The target, a DUF4145 domain-containing protein from Ensifer adhaerens, had this sequence: MQARRLWLDNARFPGKNTSPAALRERIDAARCWGPPFQLLQTYIARHNRENRSGSETGVVIAFASILDHVLKRLHAQNGTTSDMSFANRIALAKRNTIISDDEFNHLTLVRSIRNAFGHEHDVSLANEPQKSQCEKLYADVIGDGATYPLRRQFSSACAEIMGNLLPRLNSSF

The starting design was a 79-residue minibinder: MSKRQKGLALKSKLFVLVVKNGLFTEKIDKAFFEIQKLIFLIVENPELKEETMKEIKEIVDKNPGLEEVYEEIKEFFSQ

Co-folded model of the target and the binder:
């Protein structure tokens, strides 16, 4: 009881009175949920860095890669090879009932938007068809009627999709 | 849904709130990652909930914009 309270006080003010044991316990607690938690922290950091830079391309490419990597892990825990395109990972996930019909449609919109940014000169979320695709994605996934900038709409929808998929990974994947 | 899955779902929901509110500064990133660790601490050590929620509140109070994050955490642990 007393030792745990002292640990909490040290964890609250790290670097001053933090004991090595208290710091180690705090680090270990952060890791105890396995790879999906570590993956989430990595994804948050990458996405937020791209948003701070103001880069639409950076945000779109980063989140599409994040979702593709989550699909790759979902396929791996099902015993399926993951050496394929994003489009094929989405299609196979639907075929194998790893994702719902709605999730297939949402991920297909994400892929379509990402492909525009990978292949086209002068692409923007403000341009059609990306604008309509982004607005549909946000309406379908979040649907709160908010009028955020399109980059925030894209990021929010992708974060929701990721948050629905990550808990499906077991602790070893 | 397991305790681990519920915790991961909570953390993902909090990230959606951070994104929707445009909270991308490095200061907010640090605060949010510390809050994420404290959530983990409560899930693994329920007897520390009251003390740990106070620490979460102190972090939120120092970081305008995280009020919705705090309310979601409070609601999650109220049961």
């Amino acid at each position: 009881m007393q030792a745990r309270r002292l640990w909490l006080d040290n964890a609250r003010f790290p670097g001053k009175n933090t004991s090595p044991a208290a710091l180690r316990e705090r680090i270990d607690a952060a890791r105890c949920w396995g790879p999906p938690f570590q993956l989430l922290q990595t994804y948050i950091a990458r996405h937020n860095r791209e948003n701070r830079s103001g880069s639409e391309t950076g945000v779109v490419i980063a989140f599409a890669s994040i979702l593709d990597h989550v699909l790759k892990r979902l396929h791996a825990q099902n015993g399926t090879t993951s050496d394929m395109s994003f489009a094929n990972r989405i299609a196979l996930a639907k075929r194998n009932t790893i994702i719902s019909d709605d999730e297939f449609n949402h991920l297909t919109l994400v892929r379509s938007i990402r492909n525009a940014f990978g292949h086209e000169h002068d692409v923007s979320l403000a341009n059609e068809p990306q604008k309509s695709q982004c607005e549909k994605l946000y309406a379908d996934v979040i649907g709160d009627g908010a009028t955020y900038p399109l980059r925030r709409q894209f990021s929010s929808a992708c974060a929701e999709i990721m948050g629905n998929l990550l808990p499906r990974l077991n602790s070893s994947f | 849904m397991s305790k681990r899955q519920k915790g991961l779902a909570l953390k993902s929901k909090l990230f959606v709130l951070v994104v929707k509110n445009g909270l991308f500064t490095e200061k907010i990133d640090k605060a949010f990652f510390e809050i994420q660790k404290l959530i983990f601490l409560i899930v693994e050590n329920p007897e520390l909930k009251e003390e740990t929620m106070k620490e979460i509140k102190e972090i939120v109070d120092k970081n305008p914009g995280l009020e919705e994050v705090y309310e979601e955490i409070k609601e999650f642990f109220s049961q």

The site was mostly helical. The binder's first helix lay along target F37, I44, F63 and the stretch from S155 to P167, while the following loop and second helix reached target N48, R52 and the region around W33. All structures and outcomes here were computed, with predicted complexes judged at the interface, and none was measured.

The first variant changed E to K at binder position 26, in the second helix, where the glutamate had grazed target R52. The mutation had a neutral influence on predicted binding, and the parent sequence was kept. The lysine lay against R52 despite their like charges, suggesting that charge mattered little here.

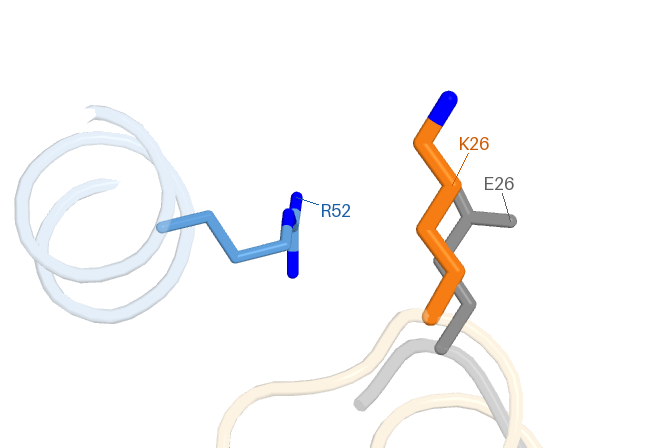
E to K at position 26 beside target R52, with the old side chain gray, the new one orange and target residues blue. These views use one predicted model apiece and draw its polar contacts as dashes; some don't hold up in repeat predictions, and the text doesn't count them.

Further along that helix, D was changed to P at position 29. The aspartate had formed a hydrogen bond with target N48 and a salt bridge with R52. Predicted binding was greatly impaired. Proline still touched N48 but made neither bond, and binder F24 lost its backbone hydrogen bond to target R52. The loss of these polar links probably explained the drop, although proline may also have strained the helix.

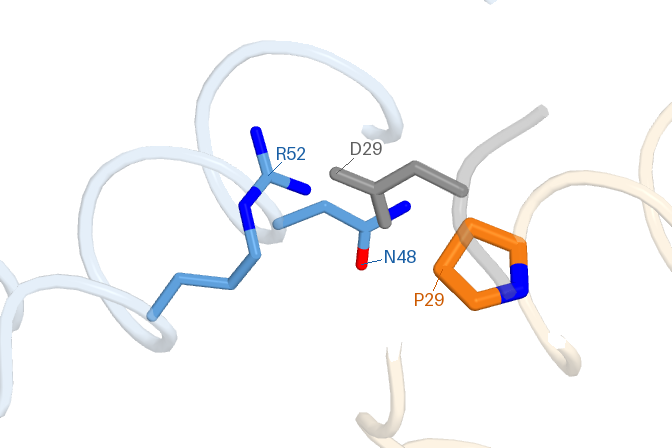
D to P at position 29, with target N48 and R52.

Next came L to I at position 41, in the second helix, where leucine had rested against target W7 and L8. Modelled affinity held steady, and the parent sequence stayed. The binder repositioned, and isoleucine met target L23, R24 and I27 instead, apparently trading one largely hydrophobic patch for another.

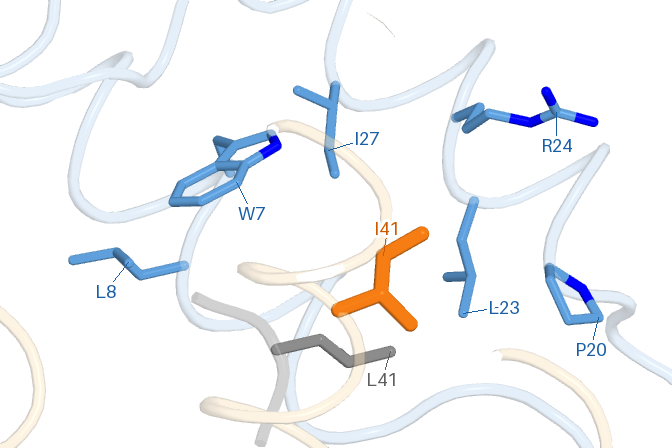
L to I at position 41, with target W7, L8, L23, R24 and I27.

The neighboring residue was changed from F to S at position 40. Its ring had covered the target from A29 through W33. The mutation favored predicted binding, and this variant became the parent sequence. Serine retained only the contact with target W33. Since less contact gave a better result, the ring may have been too bulky for this spot.

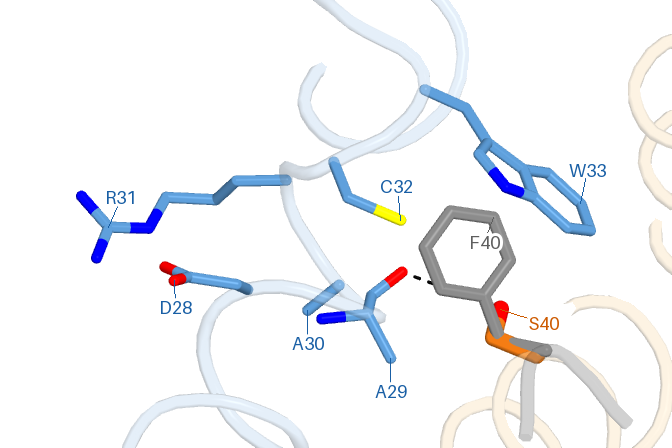
F to S at position 40, with target residues D28 through W33.

On the new parent, Q was changed to F at position 36, a second-helix residue that had only brushed target L40 and I44. Predicted binding was preserved, and the mutation was set aside. The binder shifted and the ring settled against both hydrophobic residues, but binder K11 lost touch with target L40, which may have offset any gain.

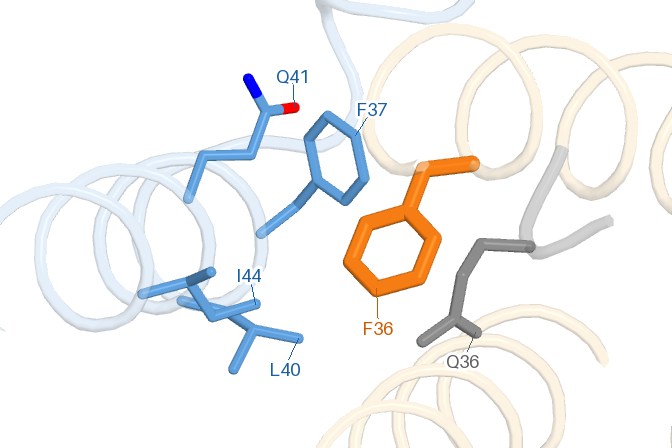
Q to F at position 36, with target F37, L40, Q41 and I44.

The next variant combined S to N at position 12, K to D at position 37 and S to R at position 40. Binder S12, in the first helix, had touched target G163, K37 had grazed target Q41, and S40 had met target W33. Expected affinity fell, and the variant was dropped. The asparagine added a hydrogen bond to the backbone of target A159, the aspartate paired with target R12, and the arginine spread over target W7, W33 and F37. However, the first helix lost contacts with target L40, L166 and P167. Renewed bulk at position 40 was a plausible cause, though it was not isolated.

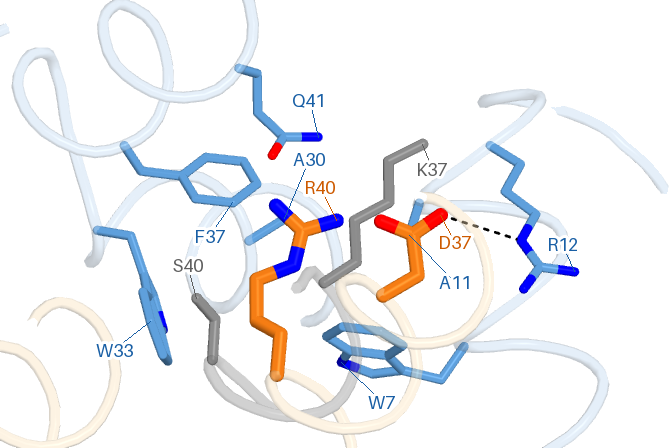
S to R at position 40 and K to D at position 37, with target W7, R12, W33, F37 and Q41.

S to N at position 12 and K to D at position 37 were then combined with T to S at position 25, a loop residue at the fringe of target R52. Together they had a neutral influence on predicted binding, so the parent sequence remained. The binder shifted, the asparagine again bonded to target A159, and positions 25 and 37 made only glancing contact. The shared mutations were tolerated here, which cast further suspicion on arginine at position 40.

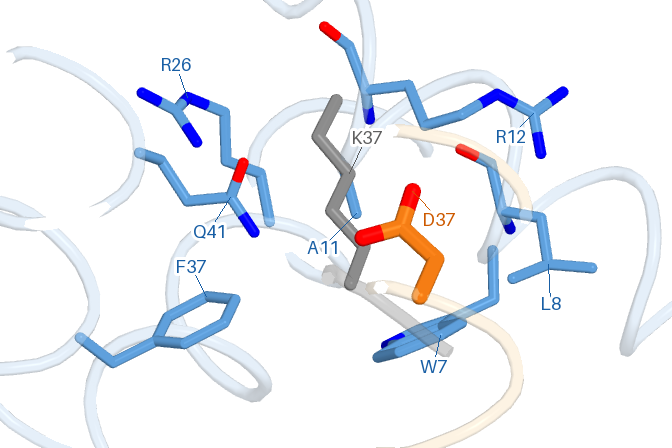
K to D at position 37, with target R12, F37 and Q41.

A single mutation followed, S to Y at position 40, replacing the serine beside target W33. Predicted binding was impaired, and serine was retained. Tyrosine reached target I27 as well as W33, but the binder moved and its L8 lost contact with target L40. As with phenylalanine, a large ring seemed to fit poorly.

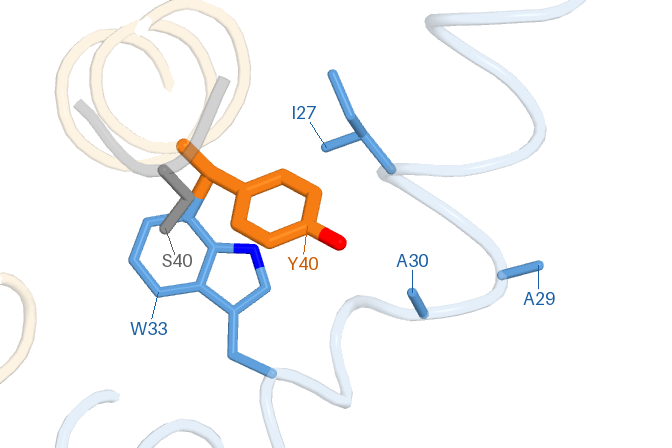
S to Y at position 40, with target I27, A29, A30 and W33.

In the third helix, E was changed to G at position 55, where glutamate had been just within reach of target R12. Computed affinity held steady, leaving the parent sequence in place. Glycine made no lasting contact, and the binder shifted, gaining some contacts and losing others. The glutamate had probably contributed little.

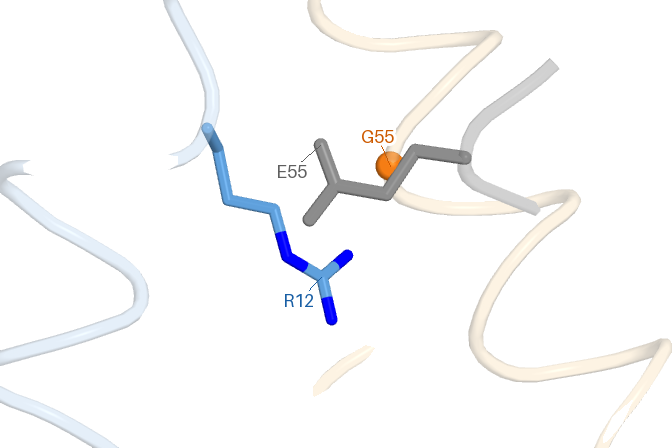
E to G at position 55, with target R12.

Another variant combined S to T at position 2, E to K at position 26 and Q to F at position 36. Binder S2 had made no steady contact, E26 had lain against target R52, and Q36 had skimmed target L40 and I44. The combination favored predicted binding and became the parent sequence. The binder shifted, threonine stayed off the target, lysine kept the R52 contact, and phenylalanine nestled against L40 and I44. The last two mutations had each been neutral alone, so the gain could not be assigned to any one change.

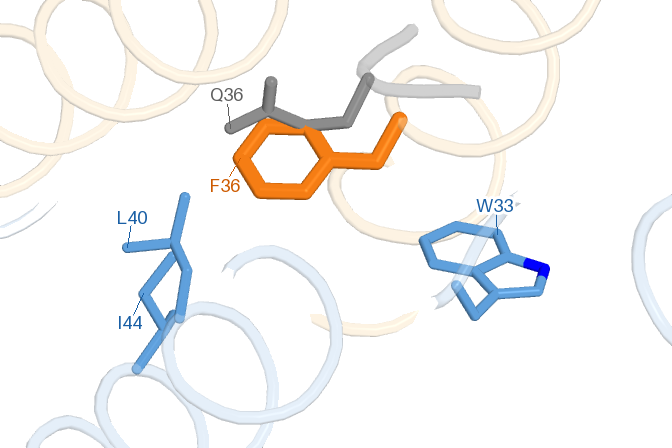
Q to F at position 36, with target W33, L40 and I44.

In the loop of this parent, F was changed to Q at position 24. The ring had touched target H47 and N51, while its backbone bonded to target R52. Predicted binding was preserved, and phenylalanine stayed. Glutamine kept the backbone bond, contacted target N48 and hydrogen-bonded to N51, so a polar interaction could apparently stand in for the ring.

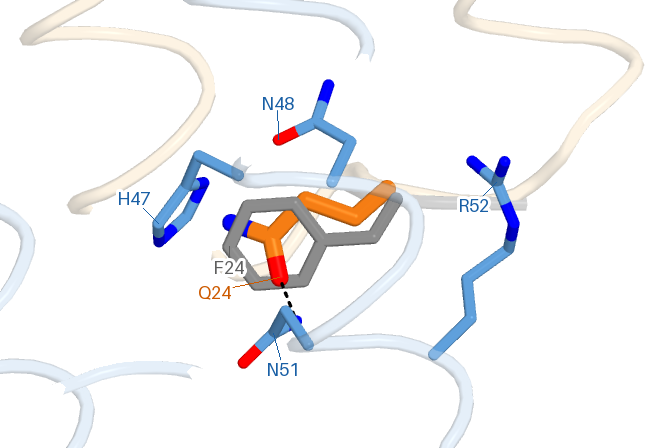
F to Q at position 24, with target H47, N48, N51 and R52.

K to D at position 37 was then tried alone, on a parent whose lysine formed a salt bridge with target D28. Modelled affinity held steady, and the mutation was not kept. The binder shifted and the aspartate paired with target R31. With both charges available nearby, one salt bridge seemed to substitute for the other.

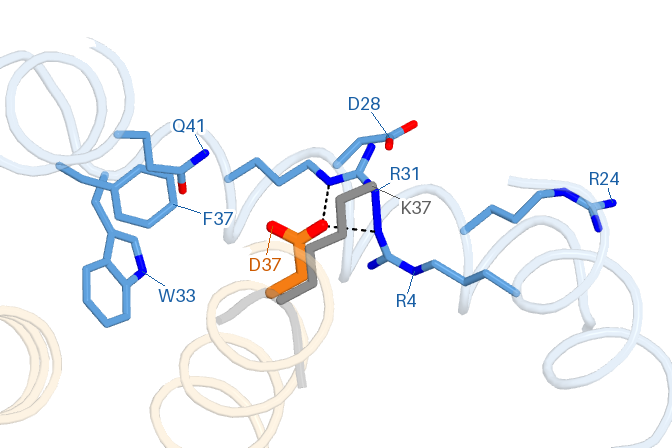
K to D at position 37, with target R24, D28, R31 and W33.

In the first helix, F was changed to W at position 15, where the ring had sat among target I44, H47, F63, A159 and M162. The mutation disfavored predicted binding and was discarded. Tryptophan kept those neighbors and added target L40, but binder F33 lost contact with target A45. The larger ring may have crowded an already filled pocket.

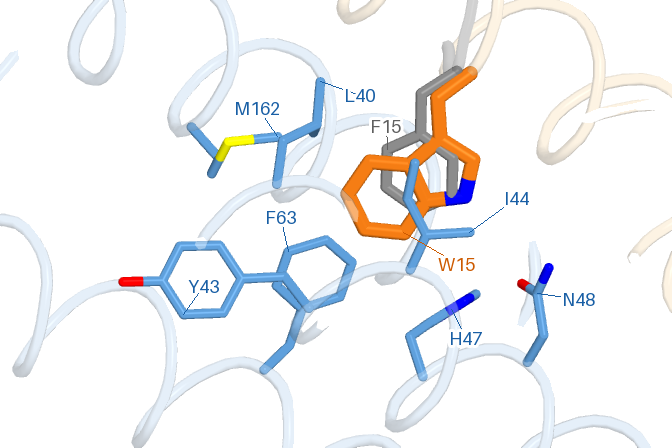
F to W at position 15, with target L40, I44, H47, F63 and M162.

The next variant joined S to N at position 12, S to R at position 40 and T to M at position 52, in the third helix. Binder S12 had touched target G163, while S40 and T52 had only grazed target W33 and P20, respectively. Predicted binding was greatly impaired, and the parent sequence was kept. The asparagine bonded to target A159, the methionine reached target L23, and the arginine met target W7 and W33 and bonded to the backbone of R31. These added contacts did not explain the drop. It fitted the pattern of bulk at position 40, but the methionine could also have contributed.

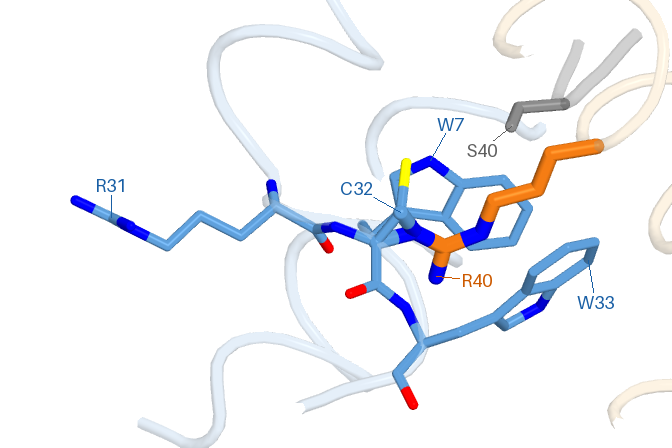
S to R at position 40, with target W7, R31, C32 and W33.

F to L at position 24 was then combined with E to Y at position 34 and K to L at position 37. The phenylalanine had touched target H47 and N51, and the two second-helix residues had formed salt bridges with target R24 and D28, respectively. Expected affinity fell, and the variant was dropped. The binder shifted, leucine 24 lost target H47, tyrosine reached target A11 through F13, and leucine 37 met target A30. Both salt bridges disappeared, and binder F33 left target I44 and A45. Any of these losses could have mattered.

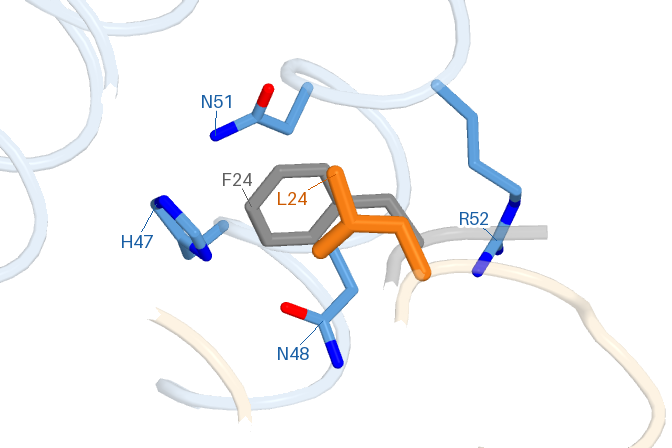
F to L at position 24, with target H47, N48, N51 and R52.

Late in the first helix, N was changed to A at position 21, which had made marginal contact with target R152. The mutation had a neutral influence on predicted binding and was not kept. Alanine was equally peripheral, suggesting that the amide had added little.

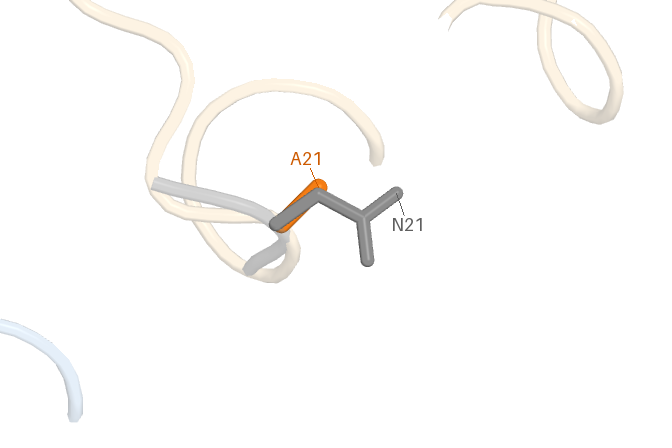
N to A at position 21, with no target residue close enough to be drawn.

The best design carried S to T at position 2, E to K at position 26, Q to F at position 36 and F to S at position 40. It was predicted to bind far better than the starting design, with a confidently modelled interface.

Its sequence was: MTKRQKGLALKSKLFVLVVKNGLFTKKIDKAFFEIFKLISLIVENPELKEETMKEIKEIVDKNPGLEEVYEEIKEFFSQ

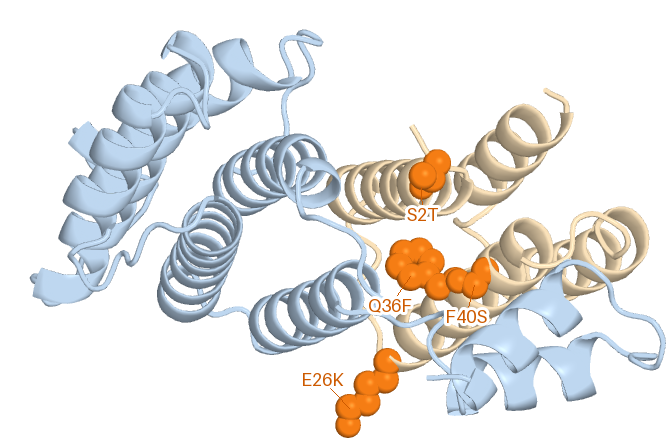
The final complex, with the target pale blue, the binder pale orange and side chains that differed from the start as orange spheres.

Overall, the predictions favored a hydrophobic center with polar anchors around it. Binder L8, F15, V16 and V19 lined the target's helices, and phenylalanine suited the pocket at position 15 better than tryptophan. Binder F33 and F36 flanked target I44, while L41 covered target L23 and I27. At the edges, binder D29 bonded to target N48 and R52, and K20, though never varied, paired with target D144. Position 24 accepted phenylalanine or glutamine, and positions 26 and 37 accepted either charge. Near target W33, the predictions favored a small side chain at position 40. They argued against large residues there, proline at position 29, and assuming that more contact meant a better design.